Tuning a minibinder against a fungal cupin

The starting design is a 75-residue minibinder with a short strand and three helices. It sits against a cupin type-2 domain-containing protein from Eurotiales, or possibly one domain of that protein.

Target sequence: MPPYEKNPLPYIRRYITTHNTEGESIFLSHAQVPDYLPSTPTGEDGEIALLYATTNMPASVDAEADVAQYDEFLHQPPGITVDNGTLFRLIDLRPGKATPMHRTVSVDYGVIIEGDVDLVLDSGASRHMHRGDVSVQRGTAHSFRNRSDTDWCRMLFVYLPMDKLNIQGKELKAEVYDEGFDNPDDGEGDQGDSNEAK

Starting binder: KFRLSADDLDDEEMKKIEEKLKEFIKEYNKNRGVGNPEEAVKQFEEKIKSMDDEERKEYLVEMFIFMLIFNRKRR

Predicted complex (target, then binder):
């Protein structure tokens, strides 16, 4: 098996703010939580980082309890979502790679930081997303697919809690398919976008 | 090829997923060089034991999604 090439995208610096004993705004020290998150390979598909997390809504930041909980999640992965809280993630996909088709019961805000990505829904509908394009997922089953065979893509996500979703008497719950899910949109350019369910 | 949904997990499937997730949690801790893998697994077991059936199924599927995204290694 050929070795994977190193991720050419710059590492992420993330700054967290806090307060001193006088109530003035300051930066959290690098010794508590490093300003950078080295990319951690997730395998052949790409790299993922957890940029922050909160476990209350509204968030509770007293005594830096949220910082401590975030640090704990770096040891104890929280999954994709948390109940009554938020997760903030960065996902880099290698050329030609994609996430599995999946649903979480969450509202997800996403933005393309770098590259070209297809957002594919389980209906067969899709959108080509460019750098700066945003997505709002409302408990939908989807896959993000790197459209480039040569360049990495980078995506930023915030996952928010969502109430149960019932459609036609069926509750839509967390699910995932293997990569063999037949739902590619073979559309091109503008034809690559689809609003048709099939 | 498979499909995993919180909507239709039976007890046997949940046991299999729990065992895969315990192995994943150990590897996650080892690969990051922090924490205690055995304590991490124990905390996971306590967390899922505290959930009702509906919560547990949703949580297990979400953890499995994360495992697939995070743990798909080498080709």
């Amino acid at each position: 098996m050929p070795p994977y090439e190193k991720n050419p995208l710059p590492y992420i610096r993330r700054y967290i703010t806090t307060h001193n004993t006088e109530g003035e705004s300051i930066f959290l020290s690098h010794a508590q939580v490093p300003d950078y998150l080295p990319s951690t390979p997730t395998g052949e598909d790409g790299e993922i980082a957890l940029l922050y997390a909160t476990t209350n809504m509204p968030a509770s930041v007293d005594a830096e309890a949220d910082v401590a909980q975030y640090d704990e999640f770096l040891h104890q992965p929280p999954g994709i979502t948390v109940d009554n809280g938020t997760l903030f993630r960065l996902i880099d996909l290698r050329p030609g790679k994609a996430t599995p088709m999946h649903r979480t019961v969450s509202v997800d805000y996403g933005v393309i930081i770098e590259g070209d990505v297809d957002l594919v829904l389980d209906s067969g509908a899709s959108r080509h997303m460019h750098r700066g394009d945003v997505s709002v997922q409302r408990g939908t089953a989807h896959s993000f697919r790197n459209r480039s065979d040569t360049d990495w893509c980078r995506m930023l996500f915030v996952y928010l809690p969502m109430d149960k979703l019932n459609i036609q008497g069926k509750e839509l719950k967390a699910e995932v398919y293997d990569e063999g899910f037949d739902n590619p949109d073979d559309g091109e350019g503008d034809q690559g976008d689809s609003n048709e369910a099939k | 090829k498979f499909r995993l949904s919180a909507d239709d997990l039976d007890d046997e499937e949940m046991k299999k997923i729990e065992e895969k997730l315990k192995e994943f949690i150990k590897e996650y801790n080892k690969n990051r060089g922090v924490g205690n893998p055995e304590e991490a697994v124990k905390q996971f077991e306590e967390k899922i034991k505290s959930m009702d059936d509906e919560e547990r199924k949703e949580y297990l599927v979400e953890m499995f999604i994360f495992m697939l995204i995070f743990n798909r290694k080498r080709r």

All structures and outcomes here are model predictions, so experiments could tell a different story.

The binder's Phe2, Leu4 and Ala6 form backbone hydrogen bonds with the target's Asp178, Val176 and Ala174. Its first helix lies by the target stretch from Leu74 to Pro77, while its third runs across the target's Ile48, Ile80, His102 and Val176. Each candidate is built on the incumbent, the best design so far, and compared with it.

What does V61F do in the third helix? It is predicted to be neutral. Phenylalanine rests on the target's Ala174 and Glu175 just as valine does, so the larger side chain finds no new partner. The starting design stays.

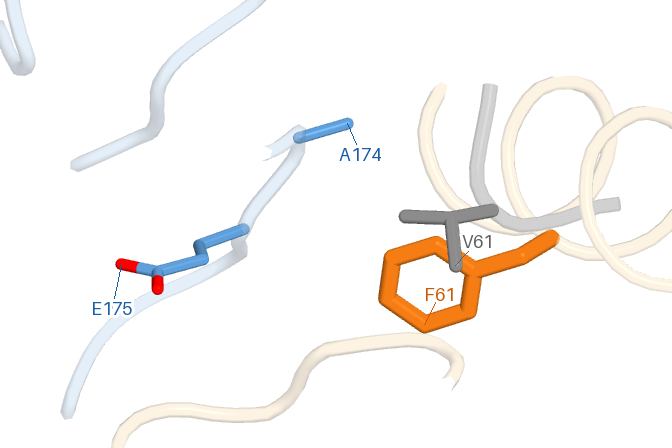
V61F beside the target's Ala174 and Glu175, with the old side chain gray, the new one orange and target residues blue. Here and below, any dashes link polar atoms that lie close in one sampled model; only those that persist from model to model count as bonds in the text.

How does A6G+Q43L+R72H+R75I fare? The score hardly moves. Gly6 gives up alanine's hold on the target's Lys173 and Ala174, and His72 loses arginine's salt bridges to the target's Asp45 and Glu179. Binder positions 43 and 75 have little contact either way. The lost interactions may be dispensable, or offset within the group.

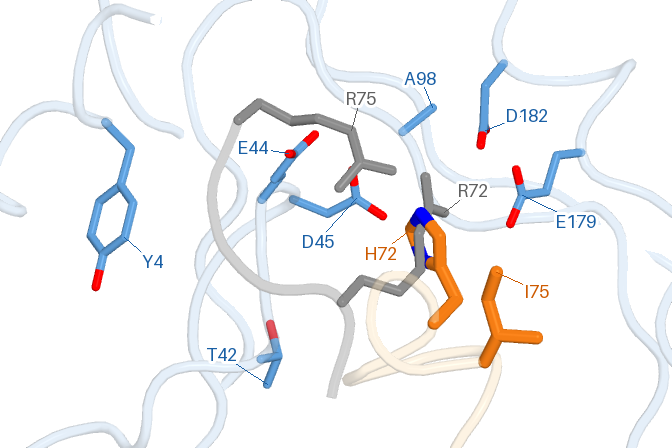
R72H and R75I, with target residues including Glu44, Asp45 and Glu179.

What about D7S+A40H+F64L+F66D? This candidate also ties with the incumbent. Ser7 drops a salt bridge to the target's Lys173, His40 settles against the target's His75 and Gln76, and position 64 still only grazes the target's Val176. Asp66 trades most of an aromatic ring's packing for a salt bridge with the target's Arg89. Gains and losses may cancel.

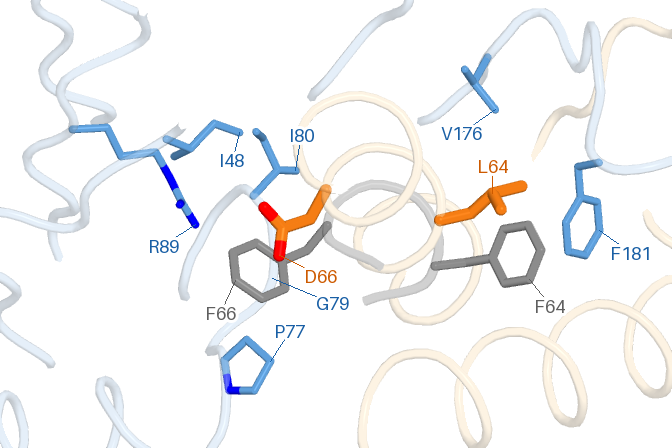
F66D and F64L, with target residues including Pro77, Ile80, Arg89 and Val176.

And Q43L alone, in the second helix? It is predicted to be neutral. Glutamine skims the target's Glu72 and Gln76, and leucine skims only Glu72. This position is probably too peripheral for its polarity to matter much.

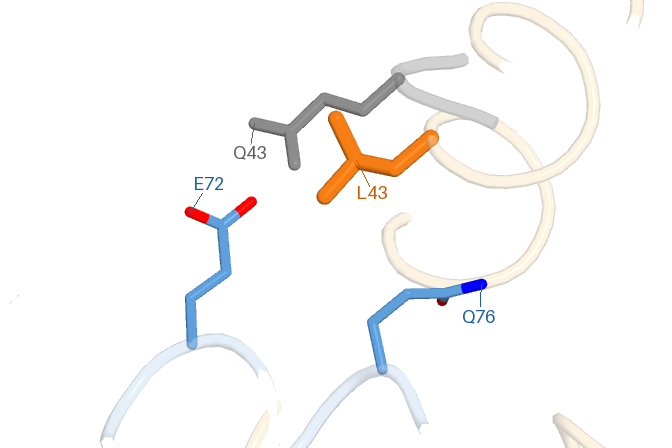
Q43L with the target's Glu72 and Gln76.

What happens with F24Q in the first helix? The mutation is predicted to be deleterious, and is dropped. Phenylalanine only brushes the target's Pro77, and glutamine has no lasting contact. So small a loss hardly explains the result, though the ring may also support the binder's own fold.

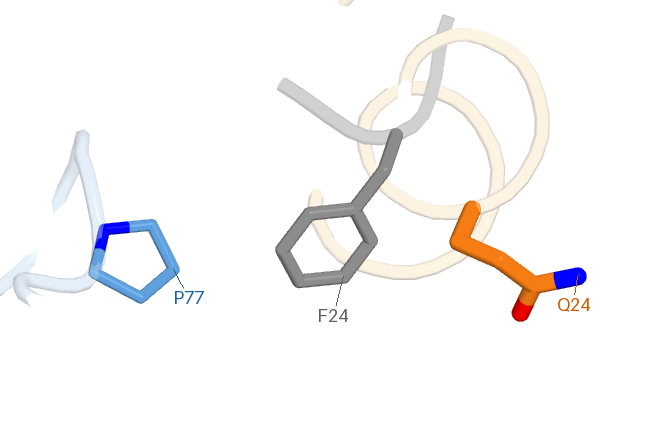
F24Q with the target's Pro77.

How does Y28V, a turn further along, compare? It comes out level with the incumbent. Tyrosine lies against the target's Pro77, which the shorter valine scarcely reaches. New packing by the binder's Met63, Ile69 and Phe70 may make up the difference.

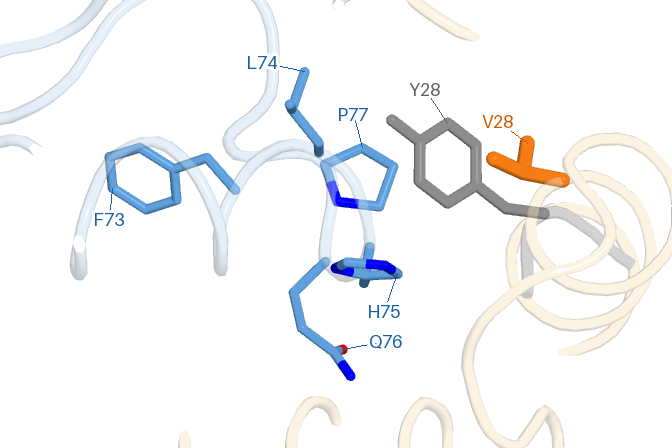
Y28V with the target stretch from Phe73 to Pro77.

What follows from E54R, a charge reversal in the third helix? The predicted effect is neutral. Glutamate forms a salt bridge with the target's Lys173, whereas arginine finds no regular partner. Exposed salt bridges often contribute little because water competes for both charges, which may be the case here.

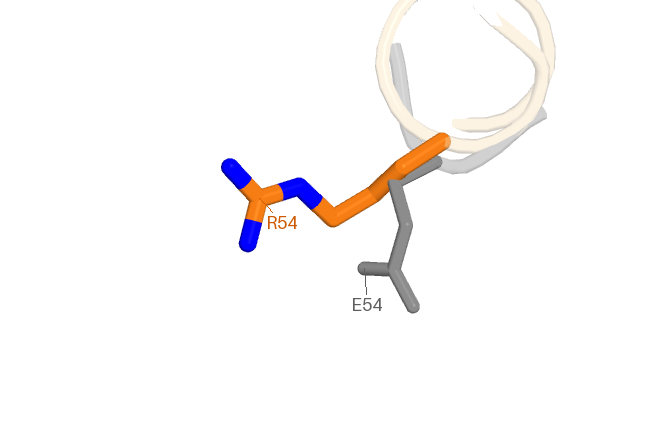
E54R, with the old binder laid onto the new pose and no target residue near enough to draw.

Where does F2I+F24Y+I25P+A40V land? It is inferior by the score, and its placement on the target is too uncertain for new contacts to be read. In the incumbent, Phe2 pairs with the target's Asp178, while the other mutated positions lightly touch the target's Gln76 or Pro77. Proline lacks a backbone amide hydrogen and could disrupt the first helix, but no mutation can be singled out.

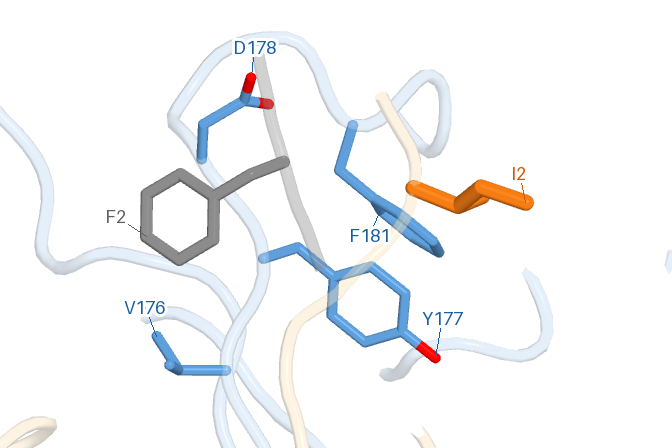
F2I laid onto the earlier design's pose, with the target's Val176, Tyr177, Asp178 and Phe181.

What does R3Q do in the strand? It makes no real difference to the score, although the binder shifts. Arginine bridges to the target's Glu175 and leans on its Tyr177, but also sits near its positively charged Lys170. Glutamine keeps only a faint touch on Glu175, perhaps shedding attraction and repulsion together.

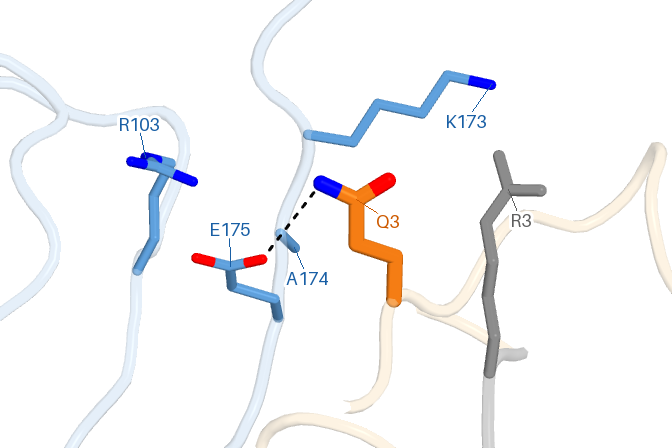
R3Q, with the old binder laid onto the new pose, near the target's Arg103, Lys173, Ala174 and Glu175.

How does I65E play out in the third helix? It is predicted to be deleterious. Isoleucine nestles among the target's Ile80, His102 and Val176, while glutamate leaves the first two and lies against Ala174 and Val176. The binder moves, and its Phe2 and Leu4 lose their backbone pairing. A charge is probably a poor fit for this largely nonpolar site, and the starting design remains the incumbent.

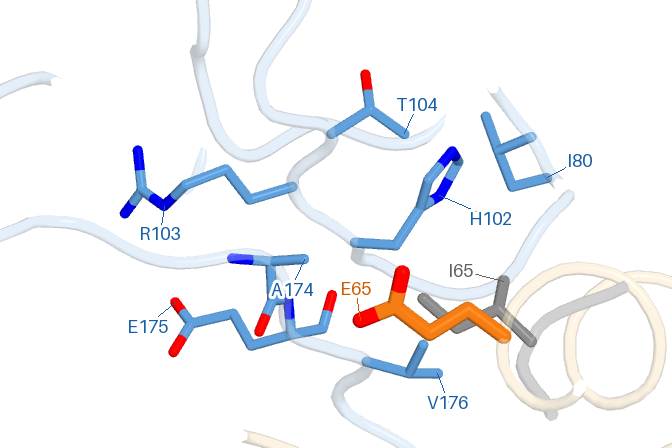
I65E with target residues including Ile80, His102, Ala174 and Val176.

What comes of R74Y, in the binder's tail? It is far superior by the score and becomes the incumbent. Arginine only grazes the target's Met1, Tyr4 and Glu44, and tyrosine has no consistent contact, so local interactions do not explain the gain. Elsewhere, the binder's Phe24 and Ile25 now press on the target's Pro77, and its Tyr28 hydrogen-bonds to the backbone of the target's Phe73. The benefit may be indirect.

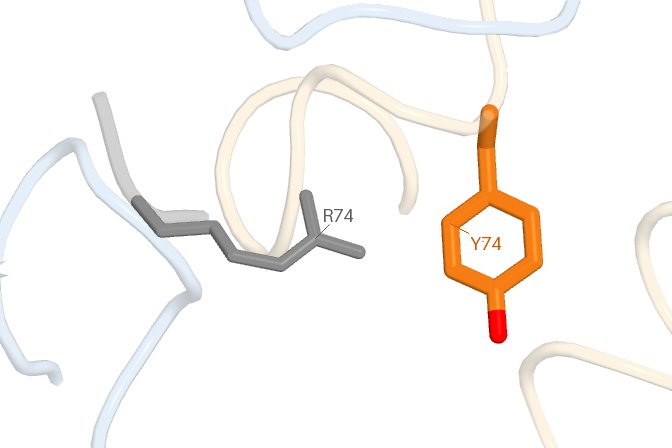
R74Y, with the old binder laid onto the new pose and no target residue within drawing range.

How does F2W+L4K+F66Y+I69Y compare? It is inferior by the score and is set aside. Trp2 and Lys4 preserve the backbone pairing, and Tyr66 keeps phenylalanine's partners. Tyr69 reaches further than isoleucine, adding the target's Ile80, Ile91 and Thr99 and a hydrogen bond to its His102. The binder's Ile25 does slip off the target's Pro77, but the contacts give no clear cause. More contact need not mean a better design.

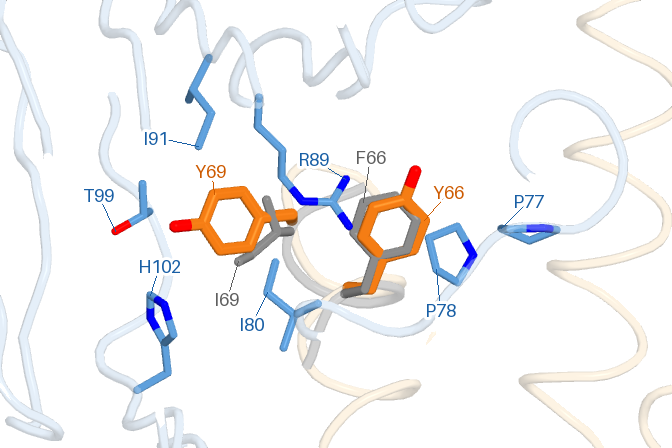
F66Y and I69Y, with target residues including Pro77, Ile80, Arg89, Ile91 and His102.

What is the effect of F2L+R3H+R32A+Y59H? The set is predicted to be beneficial, and joins R74Y in the new incumbent. Leu2 maintains the pairing with the target's Asp178. His3 hydrogen-bonds to the target's Glu175 and Tyr177 without arginine's like-charge approach to Lys170. Ala32 touches the target's His75 where arginine touched Leu74, and position 59 stays off the interface. Keeping polar contacts with less repulsion could help, but the credit belongs to the group.

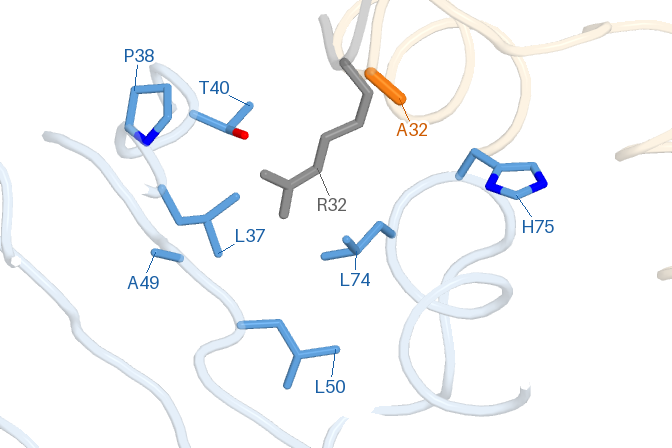
R32A with target residues including Leu37, Leu74 and His75.

And Y28V+N29G+E62N+I65L? This candidate is predicted to be strongly deleterious, and the binder shifts. Tyr28 by now spans the target's Phe73 to Pro77, of which valine keeps only Pro77. Gly29 loses a hydrogen bond to the backbone of the target's His75. Asn62 still bonds to the target's Ile80 and Thr81, but Leu65 moves off its Ile80 and His102. Y28V was neutral in the starting design, so the other mutations or the changed context may be responsible.

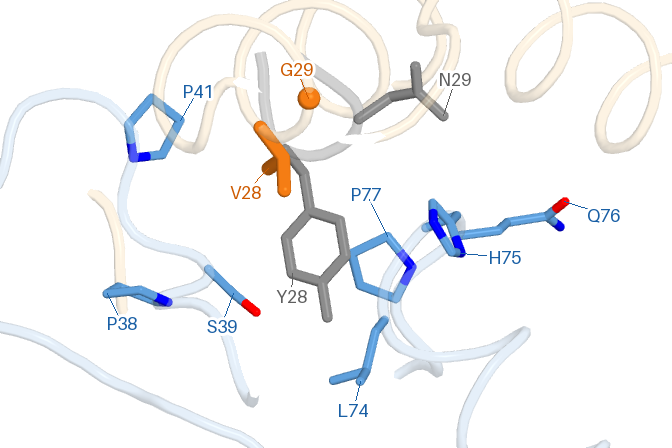
Y28V and N29G, with target residues including Leu74, His75, Gln76 and Pro77.

What does I65G do by itself? It falls far below the incumbent by the score. With no side chain, position 65 loses the target's His102 and hardly meets its Ile80 or Val176, and the binder's Glu62 lets go of Ile80 too. Glycine also tends to destabilize helices. Together with the glutamate and leucine candidates, this suggests that the site favors isoleucine's shape as well as its hydrophobicity.

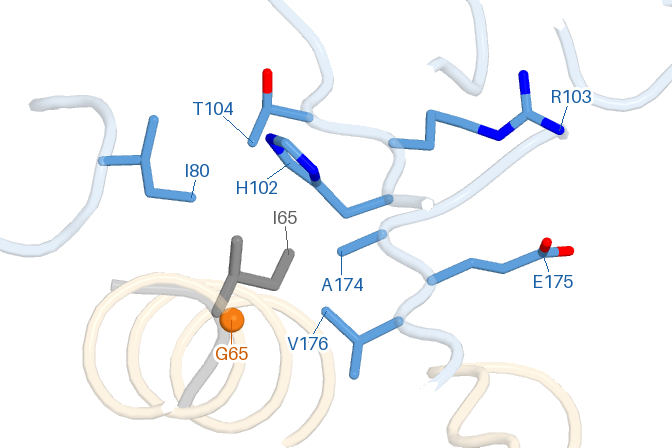
I65G with target residues including Ile80, His102 and Val176.

How does F70Y fare at the end of the third helix? It is superior by the score and is carried forward. Phenylalanine in the incumbent rests on the target's Thr40, while tyrosine lies against its Ile48. The added hydroxyl shows no hydrogen bond to the target, so the gain may come from a better-seated ring.

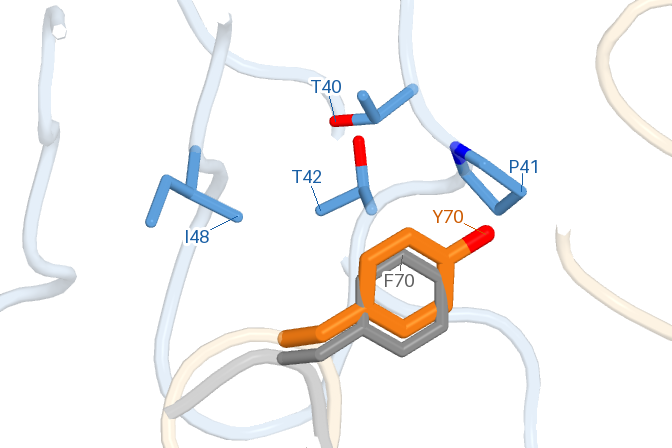
F70Y with the target's Thr40, Pro41, Thr42 and Ile48.

What about D7N, in the loop after the strand? It is predicted to be neutral, leaving the incumbent in place. Aspartate forms salt bridges with the target's Lys170 and Lys173. Asparagine instead lies against Lys173 and hydrogen-bonds to the backbone of the target's Glu171. As the earlier Ser7 candidate also suggests, the charge seems optional.

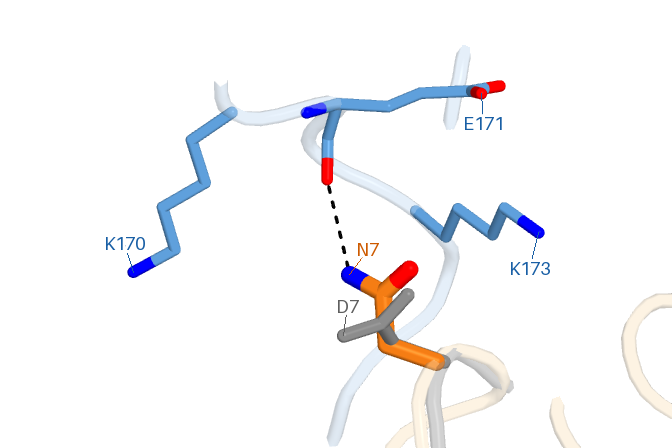
D7N with the target's Lys170, Glu171 and Lys173.

What does L68A do in the third helix? The score is essentially unchanged, and the mutation is not kept. Leucine sits against the target's Phe181, whereas alanine just skims its Pro100. The binder's Ile65 picks up the target's Ala174 and Glu175, which may compensate.

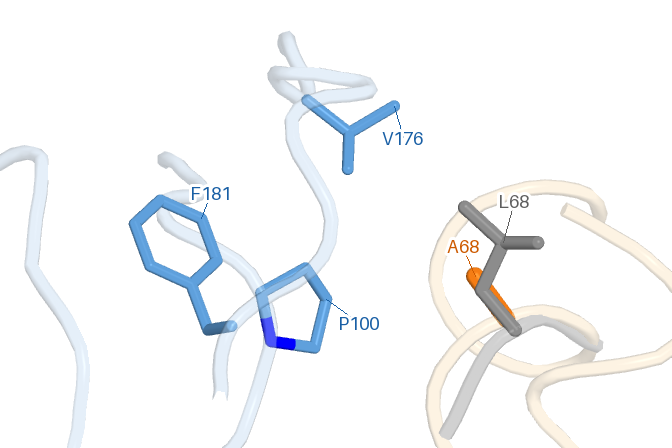
L68A with the target's Pro100, Val176 and Phe181.

The best design overall is F2L+R3H+R32A+Y59H+F70Y+R74Y. It is far superior to the start by the score, and its interface is predicted with confidence.

Final binder: KLHLSADDLDDEEMKKIEEKLKEFIKEYNKNAGVGNPEEAVKQFEEKIKSMDDEERKEHLVEMFIFMLIYNRKYR

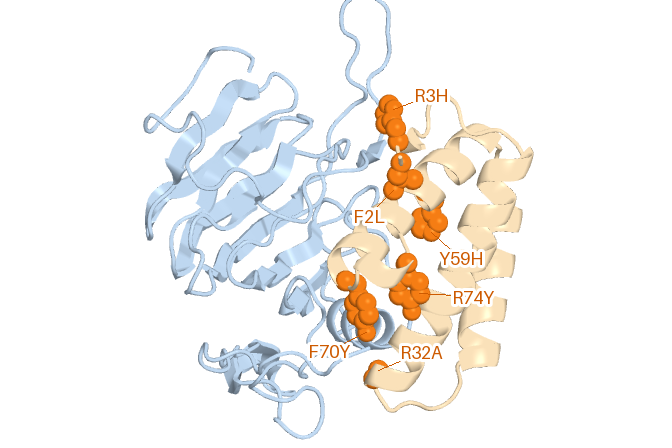
The final complex, with the target pale blue, the binder pale orange and side chains that differ from the start as orange spheres.

The predictions favor a binder whose third helix seats an isoleucine at position 65 among the target's Ile80, His102 and Val176. Nearby, the binder's Phe66, Ile69 and Tyr70 cover the target's Ile48, with tyrosine preferred to phenylalanine at 70, and its Glu62 hydrogen-bonds to the target's Ile80 and Thr81. In the first helix they favor an aromatic Phe24, which joins Ile25 and Tyr28 around the target's Pro77. Binder positions 2, 4 and 6 pair by their backbones with the target's Asp178, Val176 and Ala174, and the polar His3 meets its Glu175. Tyrosine at binder position 74 is strongly favored over arginine, for reasons the contacts leave open.

The models are fairly indifferent to the substitutions tried singly at binder positions 7, 43, 54, 61 and 68, including those that remove salt bridges. What they advise against is a charge or a gap at position 65 and glutamine at 24. Proline in the first helix and added bulk at 2, 66 and 69 also call for caution, though these appear only within groups of mutations.